Worked Problems in Nanobody Design Against a DUF4286 Domain-Containing Protein

The target is the DUF4286 domain-containing protein from an Acidobacteriota bacterium.

Target sequence, numbered sequentially: MLVYEVTVCLQYADEEAFRGFMTEAHIPDIVATGCFDQVSFQRLGEKHFRTQYQALHQEDLDRYLTQHAPQFREDFLKHFPGETEVERQVWTIEQSWS

Starting nanobody sequence, also numbered sequentially: QVQLVESGGGLVQTGGSLRLSCAASGRTSRLVDMGWFRQAPGKEREFVSSILWSDGSTFYANSVKGRFTISRDNAKNTVYLQMNSLKAEDTAVYYCAARLLTSDSGDIWKLKMYWGQGTQVTVSS

Predicted complex (target, then binder):
Amino acid sequence: MLVYEVTVCLQYADEEAFRGFMTEAHIPDIVATGCFDQVSFQRLGEKHFRTQYQALHQEDLDRYLTQHAPQFREDFLKHFPGETEVERQVWTIEQSWS
Amino acid sequence: QVQLVESGGGLVQTGGSLRLSCAASGRTSRLVDMGWFRQAPGKEREFVSSILWSDGSTFYANSVKGRFTISRDNAKNTVYLQMNSLKAEDTAVYYCAARLLTSDSGDIWKLKMYWGQGTQVTVSS
């Protein structure tokens, strides 16, 4: 299992507009691709957000990155032009407890 | 590593025009967008305009729409801001900004913002 993690620091973007876009459009549309089995959207204090997208298999993440991510990235950039810093990374889940 | 150099600021009367330029140099191969922010004394820095490098899409703050025009020269990695019908409210330090993709390792990449030193625009009545 892998986690695709996207961290966004808002520089000058409206935080409420960002939350609305993420929760009402962006993340739901990404979930609709079927590439991820769990998604969480998290906040660290003011203007600092993280979304974690869990993929069951490498093939699911590869499908997202090749077939979907470019369009979602461009849509995000057009909604928040020049107003954010973004970091992306991939984690391998070593073990889970429940 | 990228460096942004602004030029074209100055003093102008209300209703006048100025043209700002900003050249990006250094490692510019992963340039995503360039644009302009401004900061008036005692105020927060605010978005003015940007242009997306992939398709040339342009974006403007509501306060400047119809008066300011952003353009680019891809060959020179340079962005221009044509400012027309200037108002006293446009008085500020104007900062060039650029966002580039950087990669530290295979599974890590970042969209990082870089800033110029700023150029003063003063609009007198």

Every structure and every effect on binding described here is computed, not measured.

1. Problem: Met113, in the binder's CDR3, lies against the target's Gln11, Gly82 and Glu85, and its backbone hydrogen-bonds to Glu85. The mutant has leucine in place of Met113. How does the complex respond? Solution: The substitution is predicted to stabilize the complex, so Leu113 joins the running best. Leu113 keeps the backbone bond and the contacts with target residues Gln11 and Glu85, but exchanges Gly82 for Glu83, which binder Phe37 now also meets. Both side chains are nonpolar, so the gain may come from leucine's more compact shape.

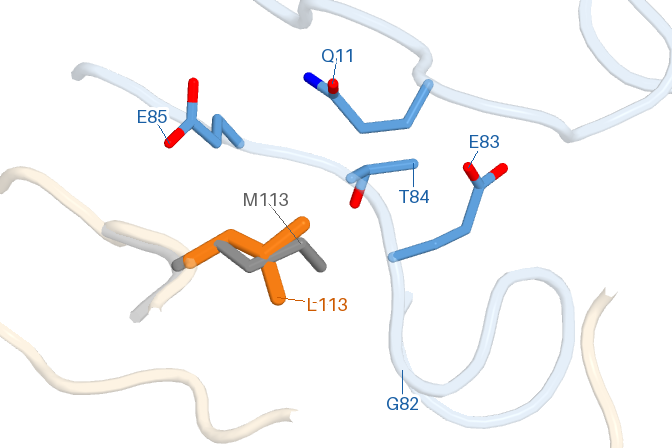
Leucine in place of Met113, with target residues Gln11, Gly82, Glu83, Thr84 and Glu85; the old side chain is gray, the new one orange and the target blue. In every panel, a dashed line is a polar contact in that particular model; a bond that most other predictions lack is treated as absent in the text.

2. Problem: Two CDR3 neighbors change together: asparagine in place of Leu111 and asparagine in place of Lys112. Leu111 rests on the target's Val86 and shares a backbone-to-backbone hydrogen bond with it; Lys112 forms a salt bridge with the target's Glu85. What follows? Solution: This mutant is predicted to destabilize the complex severely, and the running best stands. The model settles on no reliable placement, so new contacts cannot be read. A likely reason is that asparagine offers neither a nonpolar surface for Val86 nor a positive charge for Glu85; the pair leaves the two losses unseparated.

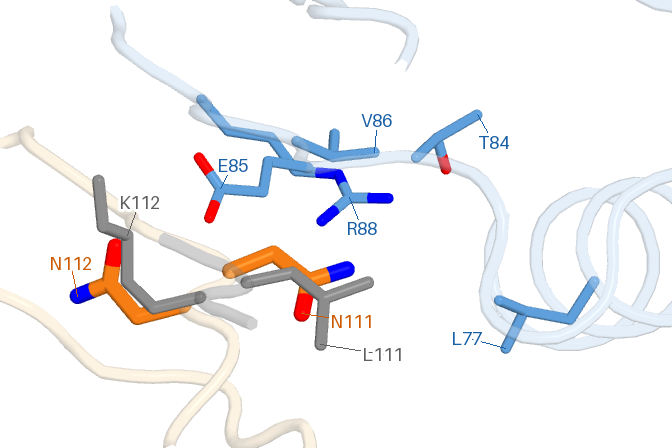
Asparagine in place of Leu111 and of Lys112, near target residues Leu77, Thr84, Glu85, Val86 and Arg88.

3. Problem: Arg99, in CDR3, touches the target's Gly82 and hydrogen-bonds to both the side chain and the backbone of Thr84. Lys112 still pairs with the target's Glu85. The mutant carries histidine in place of Arg99 and tyrosine in place of Lys112. Does it hold? Solution: A large loss is computed: the pair is predicted to destabilize the complex strongly and is not kept. Again no dependable pose emerges. Histidine is shorter than arginine and tyrosine lacks lysine's charge, so either could contribute.

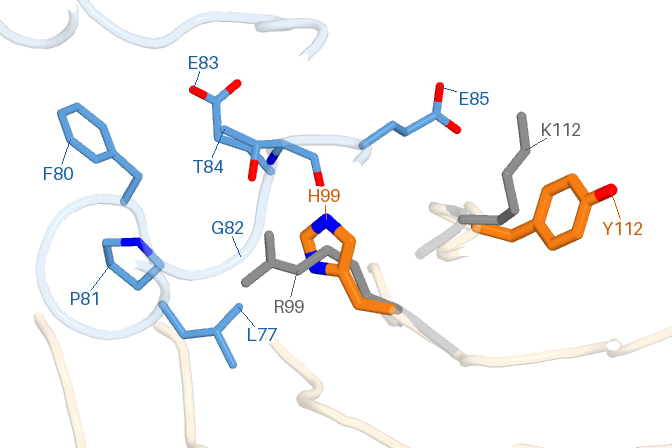
Histidine in place of Arg99 and tyrosine in place of Lys112, laid onto the earlier design's pose, with target residues Leu77 to Glu85 nearby.

4. Problem: Trp109, in CDR3, lies against the target's Arg73 and Arg88 and shares a backbone-to-backbone hydrogen bond with Arg88. What does phenylalanine in place of Trp109 do? Solution: It is predicted to destabilize the complex, and Trp109 stays. Phe109 retains the backbone bond and the contact with target Arg88 but no longer meets Arg73. The smaller ring probably leaves that arginine uncovered.

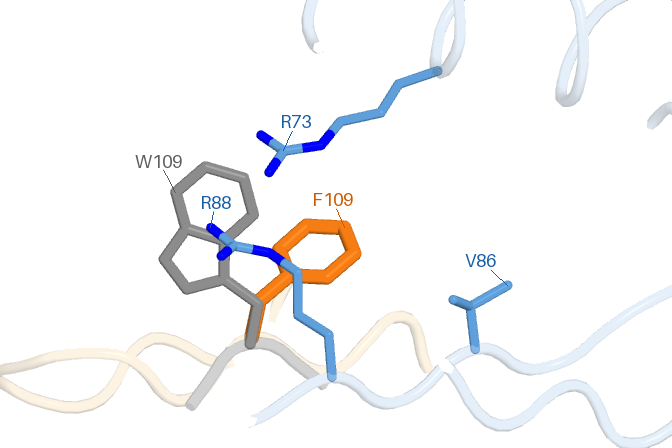
Phenylalanine in place of Trp109, with target residues Arg73, Val86 and Arg88.

5. Problem: Asp55, in CDR2, forms a salt bridge with the target's Lys78 while sitting near the like-charged Glu74. Trp109 covers the target's Arg73 and Arg88. The mutant has leucine in place of Asp55 and glutamine in place of Trp109. Which way does the balance tip? Solution: Strongly downward: the mutant is predicted to destabilize the complex by a wide margin, leaving the running best unchanged. No trustworthy pose shows what the new residues touch. Leucine cannot pair with Lys78 and glutamine has no aromatic face, but the two effects cannot be told apart.

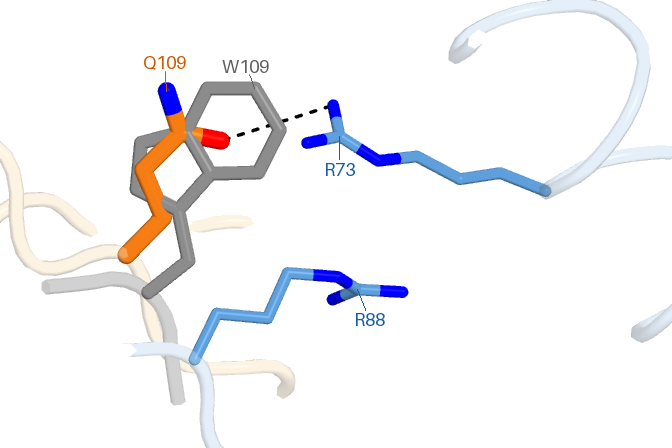
Glutamine in place of Trp109, with target residues Arg73 and Arg88.

6. Problem: Asp33, in CDR1, and Ala97, at the start of CDR3, each make only light contact with the target's Gly82. Consider lysine in place of Asp33 and leucine in place of Ala97. Can such quiet positions matter? Solution: Together these substitutions are predicted to destabilize the complex greatly, and neither is adopted. The new placement is unreliable, and the faint old contacts do not explain so large a drop. Added bulk at both positions is one possibility.

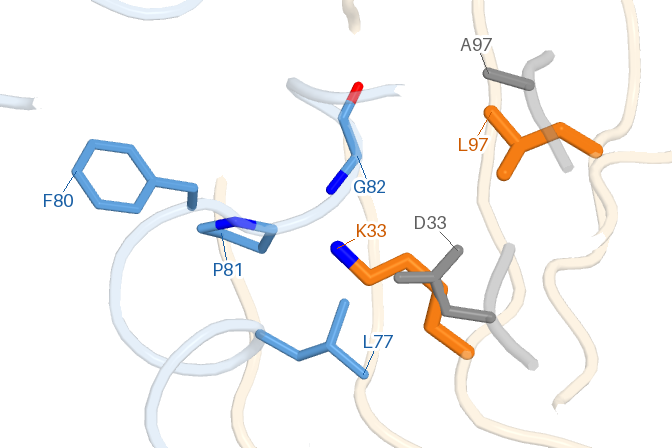
Lysine in place of Asp33 and leucine in place of Ala97, with target residues Leu77, Phe80, Pro81 and Gly82.

7. Problem: The next mutant has threonine in place of Arg99, which binds the target's Thr84 and touches Gly82, and glutamic acid in place of Trp109, which covers the target's Arg73 and Arg88. Can a new charge compensate for lost surface? Solution: Apparently not, as the pair is predicted to destabilize the complex and the running best remains. Glu109 does gain a salt bridge with target Arg73 and keeps the backbone bond to Arg88. Thr99, however, only grazes Gly82, and binder Val32 loses Leu77. Threonine is probably too short to replace arginine's contacts.

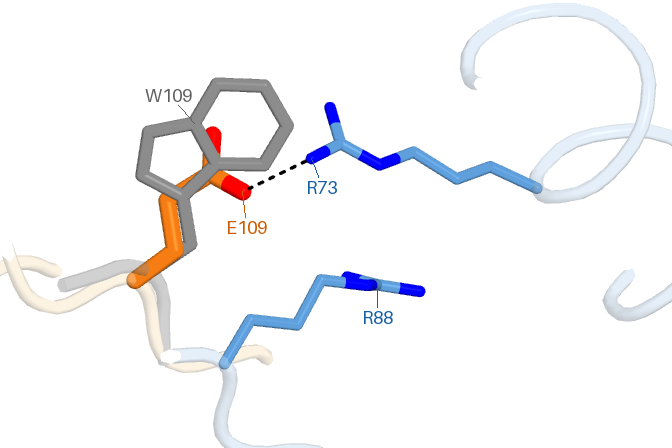
Glutamic acid in place of Trp109, with target residues Arg73 and Arg88.

8. Problem: Gly106, in CDR3, has no steady contact with the target, whereas Leu113 lies against its Gln11, Glu83 and Glu85. The substitutions are phenylalanine in place of Gly106 and glutamine in place of Leu113. What is the net effect? Solution: The complex is predicted to be destabilized, so both original residues stay. Phe106 finds no steady partner. Gln113 keeps the backbone bond to target Glu85 and adds a side-chain bond to the backbone of Gly82, but drops Gln11 and Glu83. Swapping a nonpolar side chain for a polar one may cost more than the new bond returns.

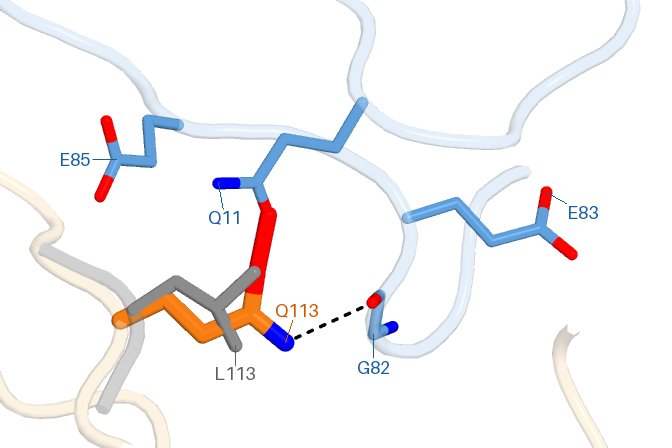
Glutamine in place of Leu113, with target residues Gln11, Gly82, Glu83 and Glu85.

9. Problem: Leu52, in CDR2, rests on the target's Leu77 and Lys78; Lys110, in CDR3, lies along Glu87 and forms a salt bridge with it. The mutant has tyrosine in place of Leu52 and arginine in place of Lys110. Is this an exchange of equals? Solution: No, the pair is predicted to stabilize the complex, and both substitutions are carried forward. Tyr52 adds target Glu74 to its contacts, while Arg110 stays against Glu87 without a clear salt bridge. Binder Ser57 now bonds to Lys78, and Arg99 gains Pro81 and the backbone of Leu77, though Val32 loses Leu77. Tyrosine's larger surface is a plausible contributor.

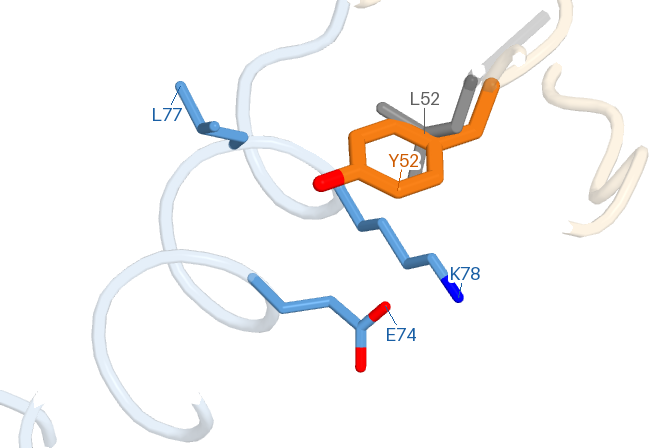
Tyrosine in place of Leu52, with target residues Glu74, Leu77 and Lys78.

10. Problem: Ser54, in CDR2, brushes the target's Glu74, and Arg110 lies against Glu87. Asparagine in place of Ser54 comes with tryptophan in place of Arg110. How does the mutant fare? Solution: Very poorly by computation: it is predicted to destabilize the complex strongly, and the running best is retained. No reliable pose is available to compare. Tryptophan removes the positive charge facing target Glu87, a likely but unisolated cost.

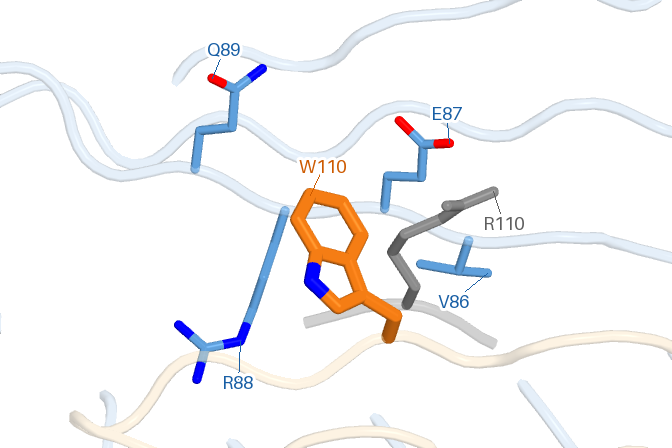
Tryptophan in place of Arg110, with target residues Val86, Glu87, Arg88 and Gln89.

11. Problem: In CDR3, Asp107 touches the target's Val90 and Leu111 touches Val86, each also sharing a backbone-to-backbone hydrogen bond with its partner. The mutant has phenylalanine in place of Asp107 and isoleucine in place of Leu111. What changes? Solution: The pair is predicted to stabilize the complex and enters the running best. Both backbone bonds survive. Ile111 now rests on target Leu77 instead of Val86, while the side chain of Phe107 shows no firm contact. Removing a charge beside nonpolar Val90 may help, but the pair hides each share.

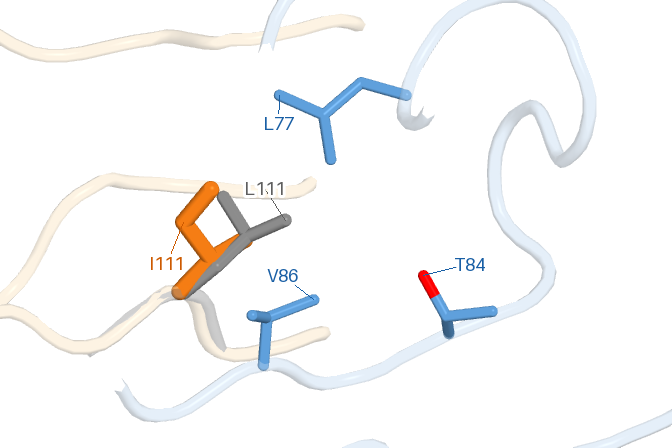
Isoleucine in place of Leu111, with target residues Leu77, Thr84 and Val86.

12. Problem: Phe59, in CDR2, covers the target's Lys78 and Pro81. Arg99 now hydrogen-bonds to the backbone of Leu77, Phe80 and Thr84 and to the Thr84 side chain, and lies against Pro81 and Gly82. What if histidine stands in place of Phe59 and tryptophan in place of Arg99? Solution: The mutant is predicted to destabilize the complex by a large amount, and both old residues remain. Its pose is not dependable. Tryptophan lacks arginine's charge and much of its hydrogen-bonding capacity, a probable factor beside the unmeasured effect of His59.

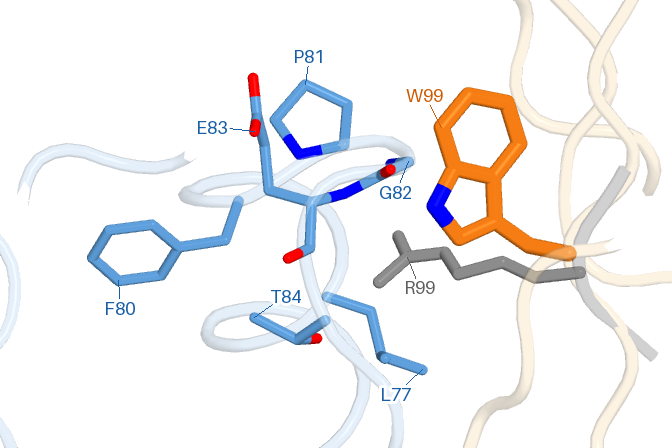
Tryptophan in place of Arg99, laid onto the earlier design's pose, with target residues Leu77, Phe80, Pro81, Gly82, Glu83 and Thr84.

13. Problem: Tyr52 rests on the target's Glu74, Leu77 and Lys78, and Arg99 holds its network around Leu77 to Thr84. The substitutions are phenylalanine in place of Tyr52 and asparagine in place of Arg99. Where does this lead? Solution: To a mutant predicted to destabilize the complex heavily; the running best is untouched. Phe52 keeps all three target contacts, but Asn99 merely skims Gly82 and Thr84. Leu113 gains Gly82 and Phe37 loses Glu83. The shorter, uncharged asparagine is the likelier weakness, though the pair does not prove it.

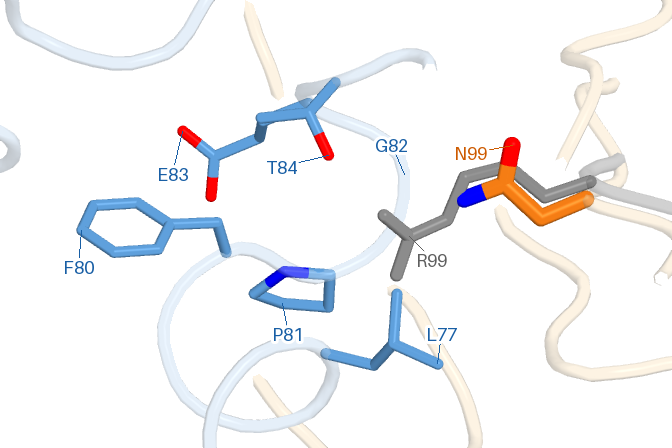
Asparagine in place of Arg99, with target residues Leu77, Phe80, Pro81, Gly82, Glu83 and Thr84.

14. Problem: Trp109 now lies against the target's Arg73, Val86 and Arg88, and Leu113 against Gln11 and Glu85. The mutant combines tyrosine in place of Trp109 with methionine in place of Leu113. Is the interface preserved? Solution: Only in part, and the complex is predicted to be strongly destabilized, so neither substitution is kept. Tyr109 touches Arg88 but not Arg73 or Val86. Met113 regains Gly82, and Lys112 shows a salt bridge with Glu85. Tyrosine's smaller surface may contribute, yet these contacts do not fully explain the size of the loss.

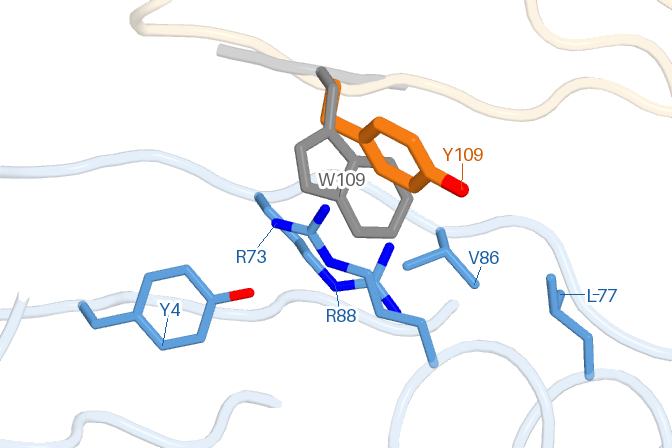
Tyrosine in place of Trp109, with target residues Tyr4, Arg73, Leu77, Val86 and Arg88.

15. Problem: Asp33 lightly meets the target's Pro81 and Gly82, and Phe107 holds Val90 through a backbone-to-backbone bond. Glutamine in place of Asp33 is joined by tryptophan in place of Phe107. What is the verdict? Solution: The pair is predicted to destabilize the complex markedly and is set aside. Yet Trp107 keeps the bond and gains contact with target Val90, and Gln33 still grazes the same area plus Leu77. The contacts do not explain the loss; tryptophan's extra bulk is only a possibility.

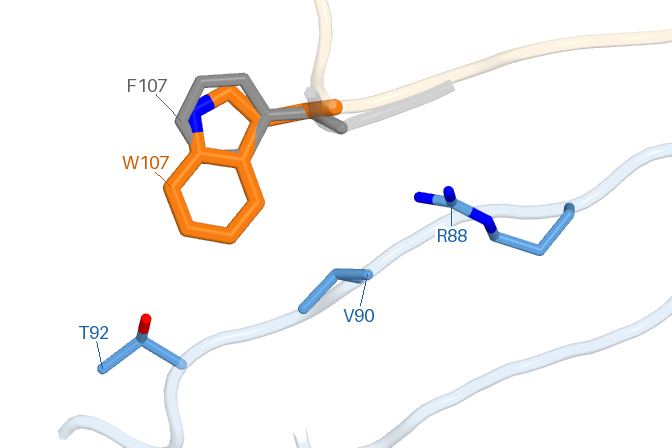
Tryptophan in place of Phe107, with target residues Arg88, Val90 and Thr92.

16. Problem: Val32, in CDR1, lightly touches the target's Leu77, while Arg99 keeps its many bonds. The mutant has methionine in place of Val32 and glycine in place of Arg99. Can the surroundings adapt? Solution: They shift, but the mutant is predicted to destabilize the complex severely and the running best persists. Met32 touches Leu77 as lightly as before, and Gly99 has no steady partner. Asp33 and Ser50 gain Pro81 and Asp104 gains a salt bridge with Arg73, while Phe37 loses Gly82, Ser57 its bond to Lys78 and Phe59 its contact with Pro81. Glycine has no side chain to do arginine's work, a likely cause.

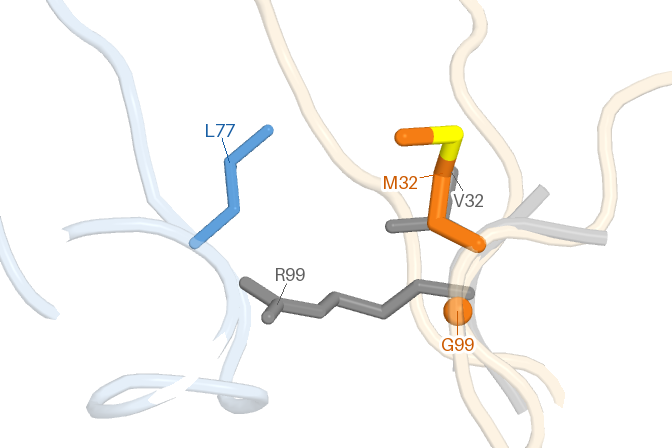
Methionine in place of Val32 and glycine in place of Arg99, with the old binder laid onto the new pose and target residue Leu77 shown.

17. Problem: Ser103, in CDR3, has no steady contact with the target; Phe107 holds Val90 by its backbone. The mutant has aspartic acid in place of Ser103 and leucine in place of Phe107. What does it do? Solution: It is predicted to stabilize the complex, and both substitutions enter the running best. Leu107 keeps the backbone bond and adds side-chain contact with target Val90, while Ile108 meets Gln89. Asp103 still touches nothing steadily. A nonpolar leucine suits valine, which may account for some of the gain.

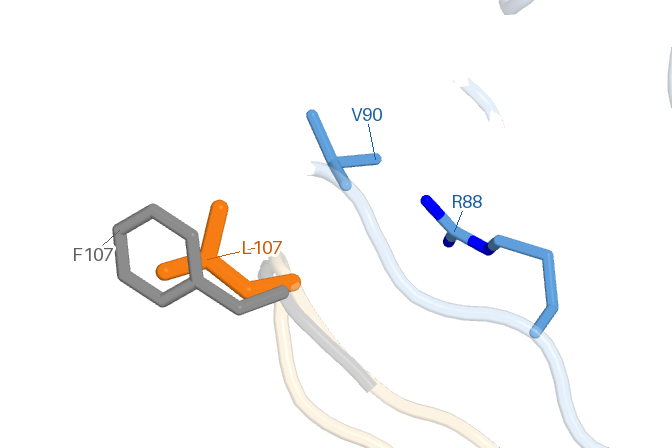
Leucine in place of Phe107, with target residues Arg88 and Val90.

18. Problem: Trp109 covers the target's Arg73, Val86 and Arg88. Tyrosine in place of Trp109 is now the sole substitution. Does it matter? Solution: Hardly: it is predicted to leave the complex about as stable as before, and Trp109 is retained. Tyr109 keeps target Arg73, Arg88 and the backbone bond. Ile111 picks up Val86 as Tyr109 leaves it, and Tyr52 loses Leu77. Another aromatic ring that still reaches Arg73 probably suffices.

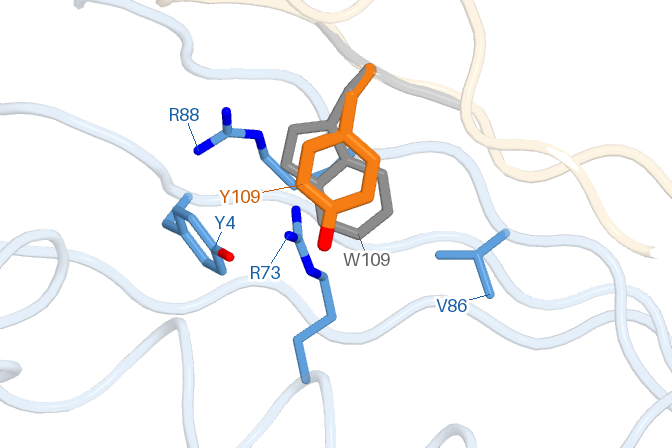
Tyrosine in place of Trp109, with target residues Tyr4, Arg73, Val86 and Arg88.

The overall best is the mutant from problem 17, predicted to be far more stable in complex than the start. It carries Tyr52, Asp103, Leu107, Arg110, Ile111 and Leu113.

Final nanobody sequence: QVQLVESGGGLVQTGGSLRLSCAASGRTSRLVDMGWFRQAPGKEREFVSSIYWSDGSTFYANSVKGRFTISRDNAKNTVYLQMNSLKAEDTAVYYCAARLLTDDSGLIWRIKLYWGQGTQVTVSS

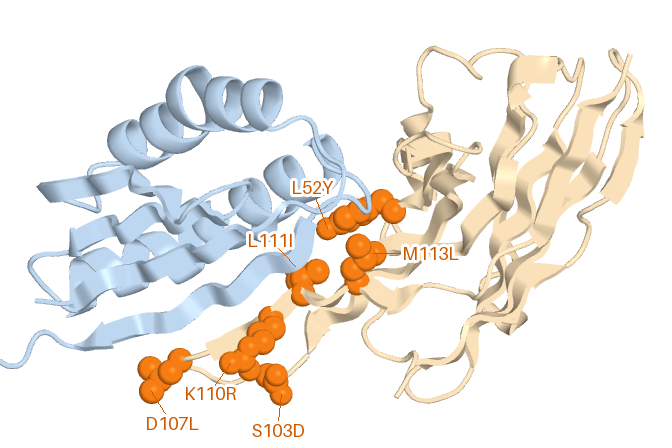
The whole final complex, with the target pale blue, the binder pale orange and the side chains that differ from the start as orange spheres.

What this target wants from a binder: the predictions favor a CDR3 that runs along target residues Glu85 to Val90, holding them by backbone bonds from positions 107, 109, 111 and 113. Nonpolar side chains suit 107, 111 and 113, with leucine, isoleucine and leucine in the best design; polar replacements at 111 and 113 appear only in losing pairs, as does tryptophan at 107. Position 109 favors a broad aromatic that reaches target Arg73: tryptophan and tyrosine score alike when tested alone, while phenylalanine falls short.

Arg99 looks like the anchor at target Leu77 to Thr84. All five replacements accompany losses, though always beside another substitution. A positive residue at 110 suits target Glu87, and Lys112 is best left alone, with similar caution about paired evidence. In CDR2, the predictions favor tyrosine at 52, Asp55 facing Lys78, and Phe59 over Lys78 and Pro81. Avoid shortening Arg99, putting polar side chains at 111 or 113, and adding bulk at 33 and 97 together.